# Designing an antibody against a BrnT family toxin

Target, a bacterial BrnT family toxin: MDVYFILNGVTFVWNDEKARINPQNYNGVTFQQATEAFFDPFLVVVDASRNGEARDAVIGLDKRWNLLYVVYIEREKDIIRLISARKATRKEREYYES

Starting antibody Fv, numbered sequentially along each chain: VH: QVQLQESGPGLVAPSQSLSITCTVSGFSLKDNKMNWVRQPPGKGLEWLGMINPLSLKGYNSALKSRLSISKDNSKSQVFLKMNSLHTDDTARYYCARTGKKGKFYWGQGTTLTVSS VL: DIVLTQSPASLSASVGETVTITCRASGNIKDRLAWYQQKQGKSPQLLVYYASDLNDGVPSRFSGSGSGTQYSLKINSLQPEDFGSYYCQHFFDWLFTFGGGTKLEIK

Predicted complex (target, then binder):
Amino acid sequence: MDVYFILNGVTFVWNDEKARINPQNYNGVTFQQATEAFFDPFLVVVDASRNGEARDAVIGLDKRWNLLYVVYIEREKDIIRLISARKATRKEREYYES
Amino acid sequence: QVQLQESGPGLVAPSQSLSITCTVSGFSLKDNKMNWVRQPPGKGLEWLGMINPLSLKGYNSALKSRLSISKDNSKSQVFLKMNSLHTDDTARYYCARTGKKGKFYWGQGTTLTVSS
Amino acid sequence: DIVLTQSPASLSASVGETVTITCRASGNIKDRLAWYQQKQGKSPQLLVYYASDLNDGVPSRFSGSGSGTQYSLKINSLQPEDFGSYYCQHFFDWLFTFGGGTKLEIK
Repeated sequence: MDVYFILNGVTFVWNDEKARINPQNYNGVTFQQATEAFFDPFLVVVDASRNGEARDAVIGLDKRWNLLYVVYIEREKDIIRLISARKATRKEREYYES
Repeated sequence: QVQLQESGPGLVAPSQSLSITCTVSGFSLKDNKMNWVRQPPGKGLEWLGMINPLSLKGYNSALKSRLSISKDNSKSQVFLKMNSLHTDDTARYYCARTGKKGKFYWGQGTTLTVSS
Repeated sequence: DIVLTQSPASLSASVGETVTITCRASGNIKDRLAWYQQKQGKSPQLLVYYASDLNDGVPSRFSGSGSGTQYSLKINSLQPEDFGSYYCQHFFDWLFTFGGGTKLEIK
């Protein structure tokens, strides 16, 4: 079942089961928290494609200064589907800070 | 060669709308964060808003109801619209790219005068 | 929103003097603060980012300091080219804000 969440006039959508599981798999990172990273003025967009599936990720700070890696698909203008969210690795932080 | 060039109407009557275009070159607009900043004559700088690579926008909360920022990546253009102009909106309007570590790279600015 | 209170609003000084400009934030901005110099009729130019890091090409007589809510820009041994306006800027909480500015004039 899809969950819709609006932040700053942008609609985010995600599967409710994936959202429920994500913090269990990724040290408490929630999809609601992950939406904040999209408004980091220093965010970086990277290719997150795998196994022939095209997708992107943002590397950005949430409002509590956690650097997140958030995989998403852009559906329509101002509609973002979240796929997964986790804290950035050391290499990803170095890329973000470079 | 990185360049940002603002263009706008110069003179507009009160209650009308402003439309300013920032044309960029020497970098990919689609991968970059862009800002609008204004400066009234003899006064300080005021950040208006930004648009990021996903076309998501943030606005100065005091002006949010009157502002609209958009872009066209294929034309390398960023647009600022402001409604319901007042004489207090008279200012030099800049576009700026946010580079690494939050460094702004500024255009030359364009002057808007709001006067009857 | 975070408000930046910059002081003084204007300052007169002579070449060779040392001056300090302050910027107080209404909440902790965790060193996400930059200082810009603007000469009349020109675009602002970055001096300091991350509170204390000098931008490339900026003379070492400029230094930034502070943390939390209190930040300062110090200019040692003023030169004729240092006169103009100075602005602090924060980029915390995914928005940007400028301080009110300090006009530095020759005495």

Every structure and binding outcome here comes from computation, and nothing has been measured.

## CDR-H2 and light position 94

The first mutant has valine in place of heavy Asn52 and tyrosine in place of light Trp94. The asparagine hydrogen-bonds to the target's Phe38 backbone and touches Leu43; the tryptophan rests on Phe39, Pro41 and Lys63. The result is a looser predicted binder than the starting design, which remains the current lead. No reliable pose emerges. Valine cannot make a side-chain hydrogen bond, but either change could be responsible.

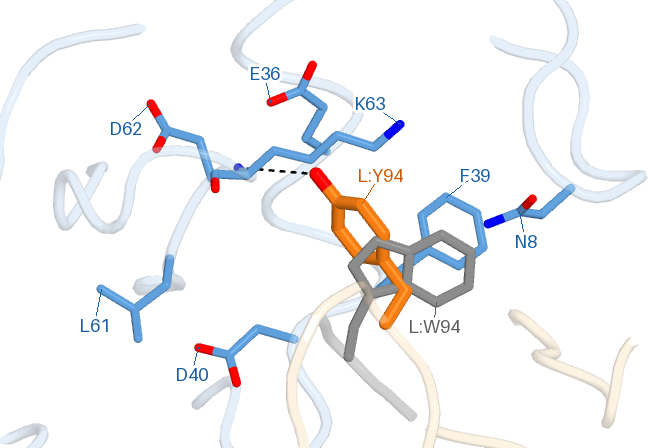
Tyrosine in place of light Trp94 near target Phe39 and Lys63, with the old side chain gray, the new one orange and target residues blue. In every panel, a dashed line is a polar contact in that particular model; some don't hold up in repeat predictions, and the text doesn't count them.

Next come tyrosine in place of heavy Leu54, arginine in place of heavy Leu56 and glutamate in place of light Asp93. Leu54 contacts the target's Phe38, Val58 and Tyr72, Leu56 contacts Val10, Phe38 and Phe39, and Asp93 has no lasting partner. Predicted binding is worse than the current lead's. The pose is uncertain, though extra bulk and charge plausibly suit this hydrophobic patch poorly.

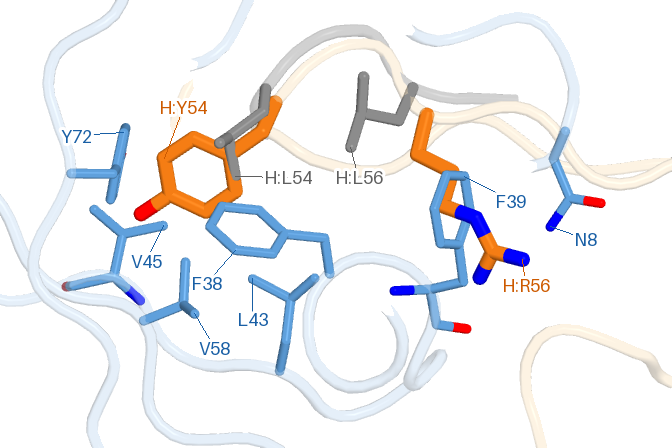
Tyrosine in place of heavy Leu54 and arginine in place of heavy Leu56, overlaid on the earlier pose near target Phe38, Phe39 and Val58.

Glutamine in place of heavy Leu54 alone alters the side chain facing the target's Phe38, Val58 and Tyr72. Modelled binding goes down, again without a dependable pose. A polar amide probably substitutes poorly for leucine among these nonpolar neighbors.

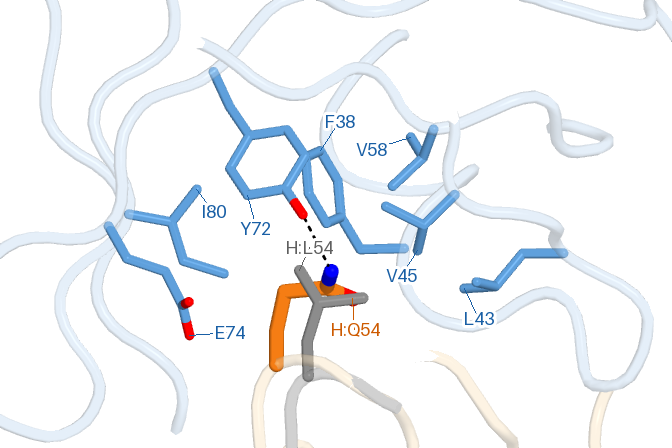
Glutamine in place of heavy Leu54, near target Phe38, Val58 and Tyr72.

## Around the target's Pro41 and Phe42

Leucine in place of heavy Lys33 accompanies phenylalanine in place of light Trp94. The lysine touches the target's Pro41 and Phe42 and hydrogen-bonds to the Leu43 backbone; the tryptophan meets Phe39, Pro41 and Lys63. Predicted affinity rises sharply, making this the current lead. Heavy Leu33 keeps only Pro41, while light Phe94 lies along the target's Phe39 to Pro41 and Leu61 to Lys63. The smaller ring may fit better, and removing lysine may avoid burying a charge, but their contributions cannot be separated.

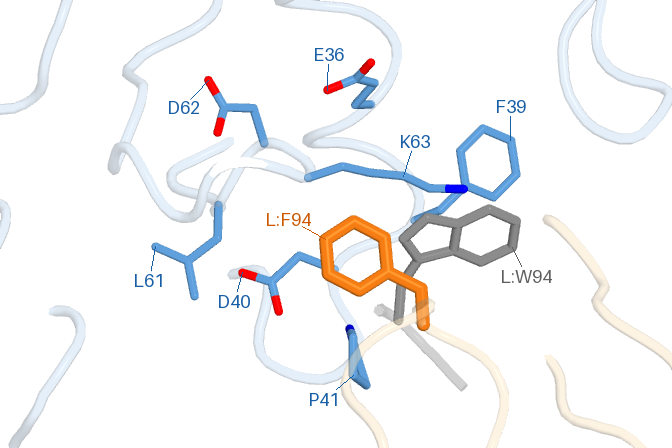
Phenylalanine in place of light Trp94, beside target Phe39, Pro41 and Lys63.

Another mutant has valine in place of heavy Gly99, asparagine in place of heavy Gly102 and valine in place of light Phe91. Both glycines graze the target's Phe42, and the phenylalanine sits against it. This binder is predicted to be looser than the current lead. Heavy Val99 still only grazes Phe42, heavy Asn102 contacts it, and light Val91 meets both it and Pro41. However, heavy Lys100 loses a hydrogen bond to the target's Ser98 backbone. Replacing flexible glycines may strain CDR-H3.

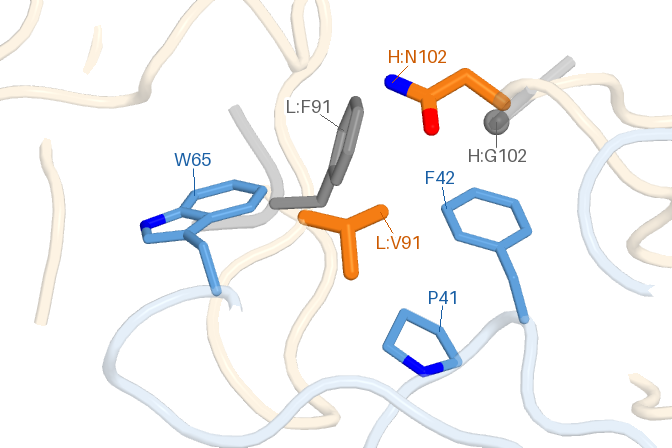
Valine in place of light Phe91 and asparagine in place of heavy Gly102, near target Pro41 and Phe42.

Now take glutamine in place of heavy Gly99, glutamate in place of light Lys30 and leucine in place of light Phe91. The glycine brushes the target's Phe42, the lysine has no persistent contact, and the phenylalanine leans on Phe42. Computed binding is better than the current lead's, so all three carry forward. Heavy Gln99 and light Leu91 hardly engage the target, but light Glu30's backbone hydrogen-bonds to its Trp65. Light Tyr50 also reaches Phe42, and light Arg32 bonds to the Asp62 backbone, suggesting that the light chain settles more favorably.

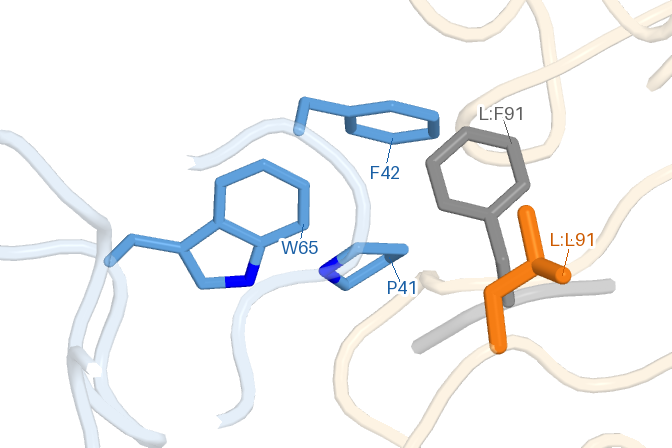
Leucine in place of light Phe91, near target Pro41 and Phe42.

## CDR-L1, CDR-L2 and heavy position 56

Tyrosine in place of light Glu30 replaces a residue whose backbone bonds to the target's Trp65. Predicted binding goes up, and this becomes the current lead. The tyrosine gives up that bond and lies against the target's Lys63, while light Asp93 gains a hydrogen bond to Asn8. A ring resting on lysine's hydrocarbon stem may help, although contacts shift elsewhere too.

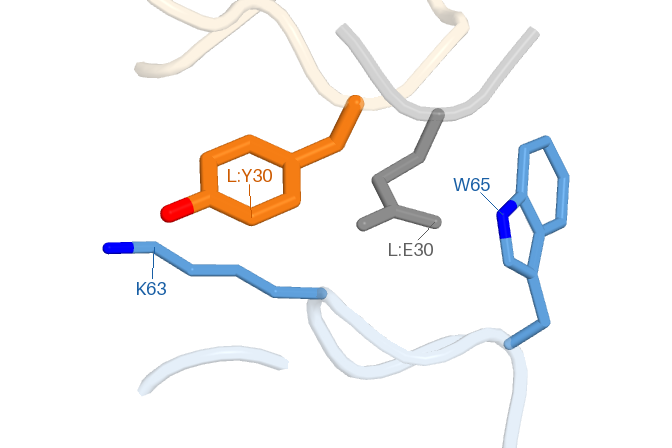
Tyrosine in place of light Glu30, with target Lys63 and Trp65.

The next changes are tyrosine in place of heavy Leu56, leucine in place of heavy Gln99 and methionine in place of light Tyr50. Leu56 touches the target's Val10 and Ile80, Gln99 skims Phe42, and Tyr50 spans Phe42, Leu61 and Trp65. Expected affinity falls steeply. Heavy Tyr56 meets Asn8, Val10 and Phe39, but the other new residues hold no stable contact. The pose moves, and heavy Leu54 loses the target's Leu43, Val45 and Val58. Both added bulk at heavy 56 and the missing light-chain ring could contribute.

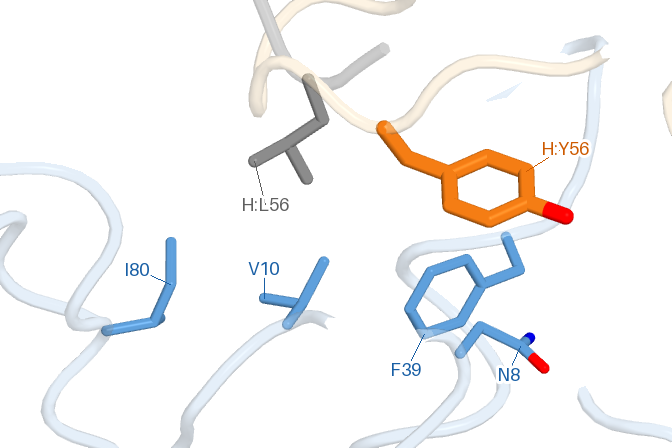
Tyrosine in place of heavy Leu56, near target Asn8, Val10, Phe39 and Ile80.

Consider methionine in place of heavy Leu56, phenylalanine in place of light Tyr30 and leucine in place of light Arg32. Leu56 contacts the target's Val10 and Ile80, and Tyr30 contacts Lys63. Arg32 hydrogen-bonds to the Asp62 and Lys63 backbones and rests on Lys63 and Trp65. The mutant is a looser predicted binder than the current lead. Heavy Met56 adds Phe38 and Phe39, and light Phe30 retains Lys63, but light Leu32 merely brushes Trp65. The lost arginine hydrogen bonds are a plausible, unisolated cause.

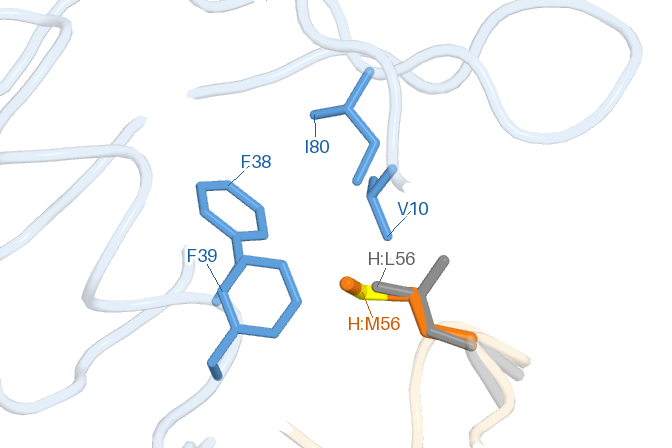
Methionine in place of heavy Leu56, among target Val10, Phe38, Phe39 and Ile80.

## CDR-H3 and the target's Lys63 loop

Tryptophan in place of heavy Lys100 removes a side chain that touches the target's Phe42 and hydrogen-bonds to the Tyr96 backbone. Modelled binding is much worse than the current lead's. The tryptophan contacts Phe42, Tyr96 and Glu97 but lacks the hydrogen bond. A flexible, positive donor probably suits this acidic helix end better.

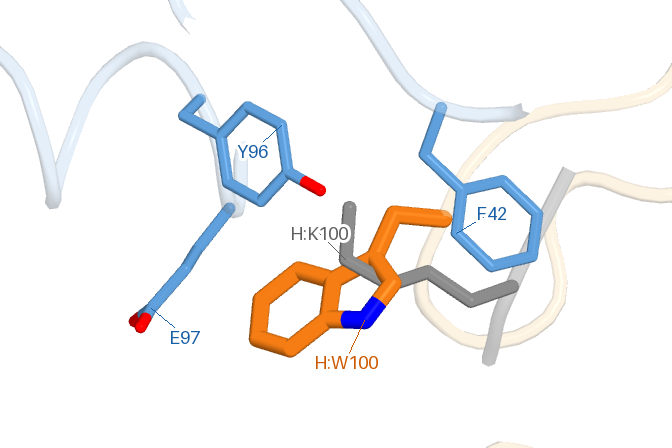
Tryptophan in place of heavy Lys100, beside target Phe42, Tyr96 and Glu97.

Histidine in place of light Arg32 is paired with tyrosine in place of light Phe92. Both original residues touch the target's Lys63, and the arginine also meets Trp65 and bonds to the Asp62 and Lys63 backbones. Predicted binding is essentially flat, and the current lead stays. Light His32 keeps the Lys63 bond and Trp65 contact, while light Tyr92 bonds to the backbones of Glu36, Leu61 and Lys63. These gains may only offset the lost Asp62 bond and the cost of displacing water.

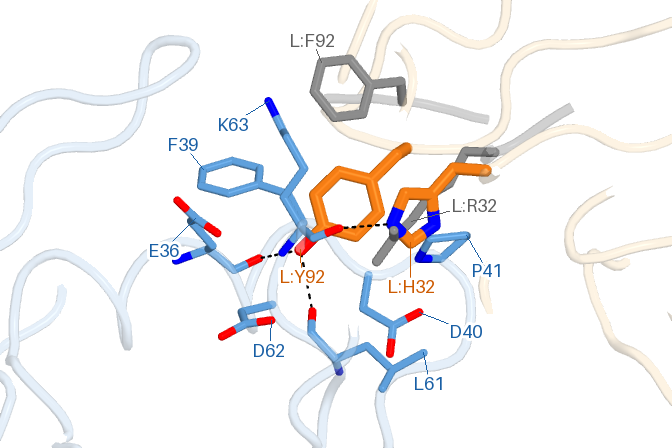
Tyrosine in place of light Phe92 and histidine in place of light Arg32, near target Glu36, Leu61, Asp62 and Lys63.

Arginine in place of heavy Thr98 changes a small residue lying against the target's Phe42. Computed affinity falls. Arginine retains that contact, so the contacts do not explain the loss, though a long, charged side chain may be awkward here.

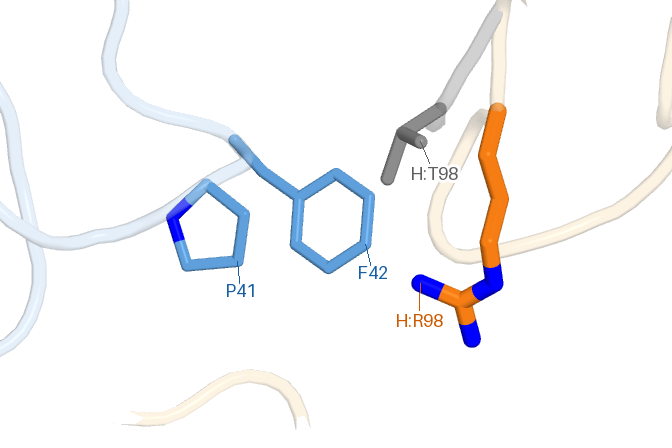
Arginine in place of heavy Thr98, near target Pro41 and Phe42.

## The target's Phe39 and its surroundings

Glutamate in place of light Phe94 removes a ring resting on the target's Phe39. This gives a far looser predicted binder than the current lead. The glutamate only skims the target's Asn8, light Asp93 loses Asn8, and light Arg32 loses its Lys63 backbone bond. The ring probably both covers Phe39 and steadies nearby contacts.

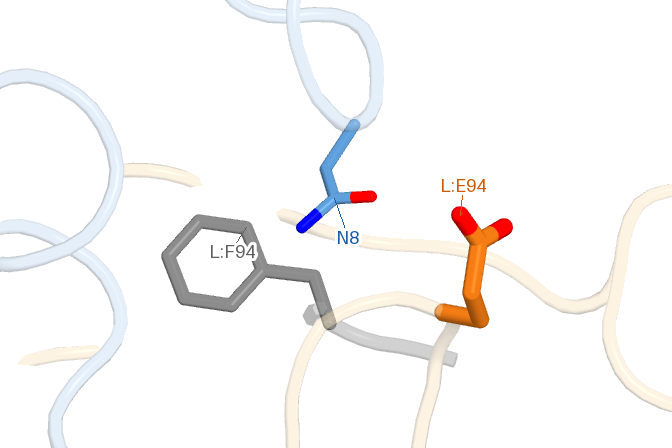
Glutamate in place of light Phe94 near target Asn8, with the old binder overlaid on the new pose.

Isoleucine in place of heavy Leu56 joins glutamate in place of light Asp31 and valine in place of light Tyr50. Leu56 meets the target's Val10 and Ile80, Asp31 grazes Trp65, and Tyr50 contacts Phe42, Leu61 and Trp65. Expected binding is much worse than the current lead's. Heavy Ile56 adds Phe38 and Phe39, but neither new light residue keeps hold of the target. Both mutants lacking light Tyr50 fare badly, which implicates its ring without isolating it.

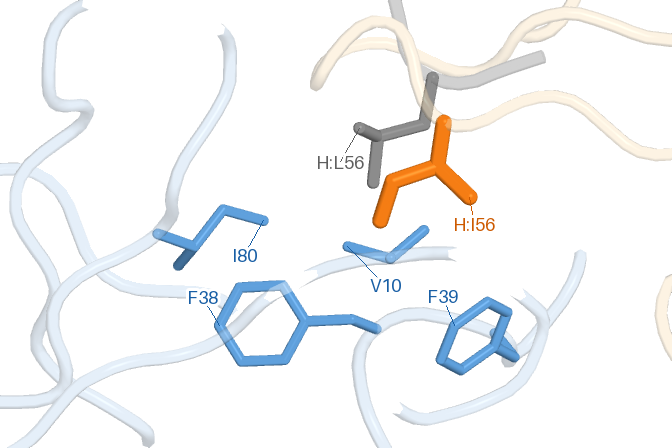
Isoleucine in place of heavy Leu56, among target Val10, Phe38, Phe39 and Ile80.

A further mutant has tryptophan in place of heavy Leu33, leucine in place of heavy Pro53 and leucine in place of light Phe94. The originals touch the target's Pro41, Leu43 and Phe39, respectively. Predicted binding drops a long way. Each replacement keeps its partner, with heavy Trp33 adding Phe39 and Asp40 and light Leu94 adding Asn8. Yet heavy Leu54 loses Val58 and Tyr72, and heavy Lys100 loses Phe42. Added bulk or the missing proline may displace the heavy loops.

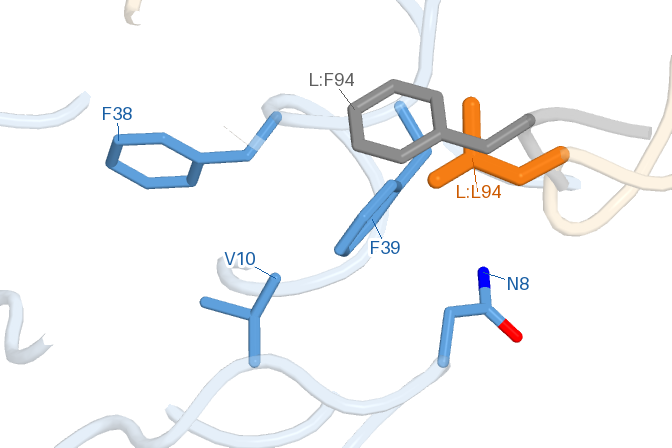
Leucine in place of light Phe94, near target Asn8 and Phe39.

## What the target asks of a binder

The best design carries heavy Leu33 and Gln99 with light Tyr30, Leu91 and Phe94. It is predicted to bind far better than the start, with a confidently modelled interface.

Its sequence is: VH: QVQLQESGPGLVAPSQSLSITCTVSGFSLKDNLMNWVRQPPGKGLEWLGMINPLSLKGYNSALKSRLSISKDNSKSQVFLKMNSLHTDDTARYYCARTQKKGKFYWGQGTTLTVSS VL: DIVLTQSPASLSASVGETVTITCRASGNIYDRLAWYQQKQGKSPQLLVYYASDLNDGVPSRFSGSGSGTQYSLKINSLQPEDFGSYYCQHLFDFLFTFGGGTKLEIK

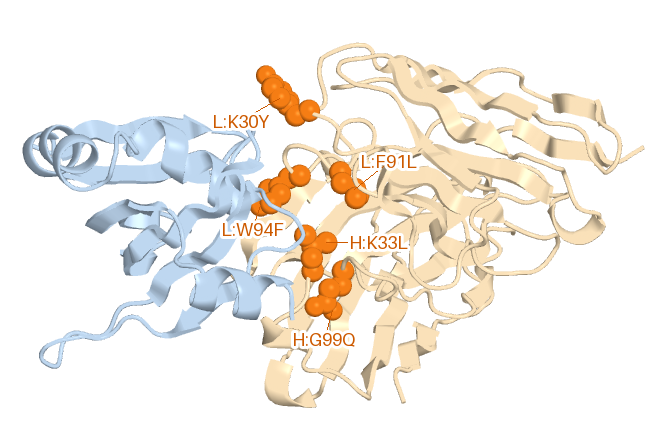
The final complex, with the target pale blue, the binder pale orange and side chains that differ from the start as orange spheres.

The predictions favor hydrophobic coverage of the target's Phe38 to Leu43 stretch and adjoining strands. Heavy Leu54 and Leu56 face the strands, heavy Leu33 and light Phe96 cover Pro41, and heavy Thr98 and Phe104 meet Phe42. Aromatic rings are favored at light 94 against Phe39, light 30 against Lys63 and, less certainly, light 50 across Phe42, Leu61 and Trp65. Donors to the target's backbone appear useful at heavy 100 and light 32.

The predictions disfavor glutamine at heavy 54, arginine at heavy 98, tryptophan at heavy 100 and glutamate at light 94. Additional contacts alone are a poor guide, especially when they come at the expense of existing packing or hydrogen bonds.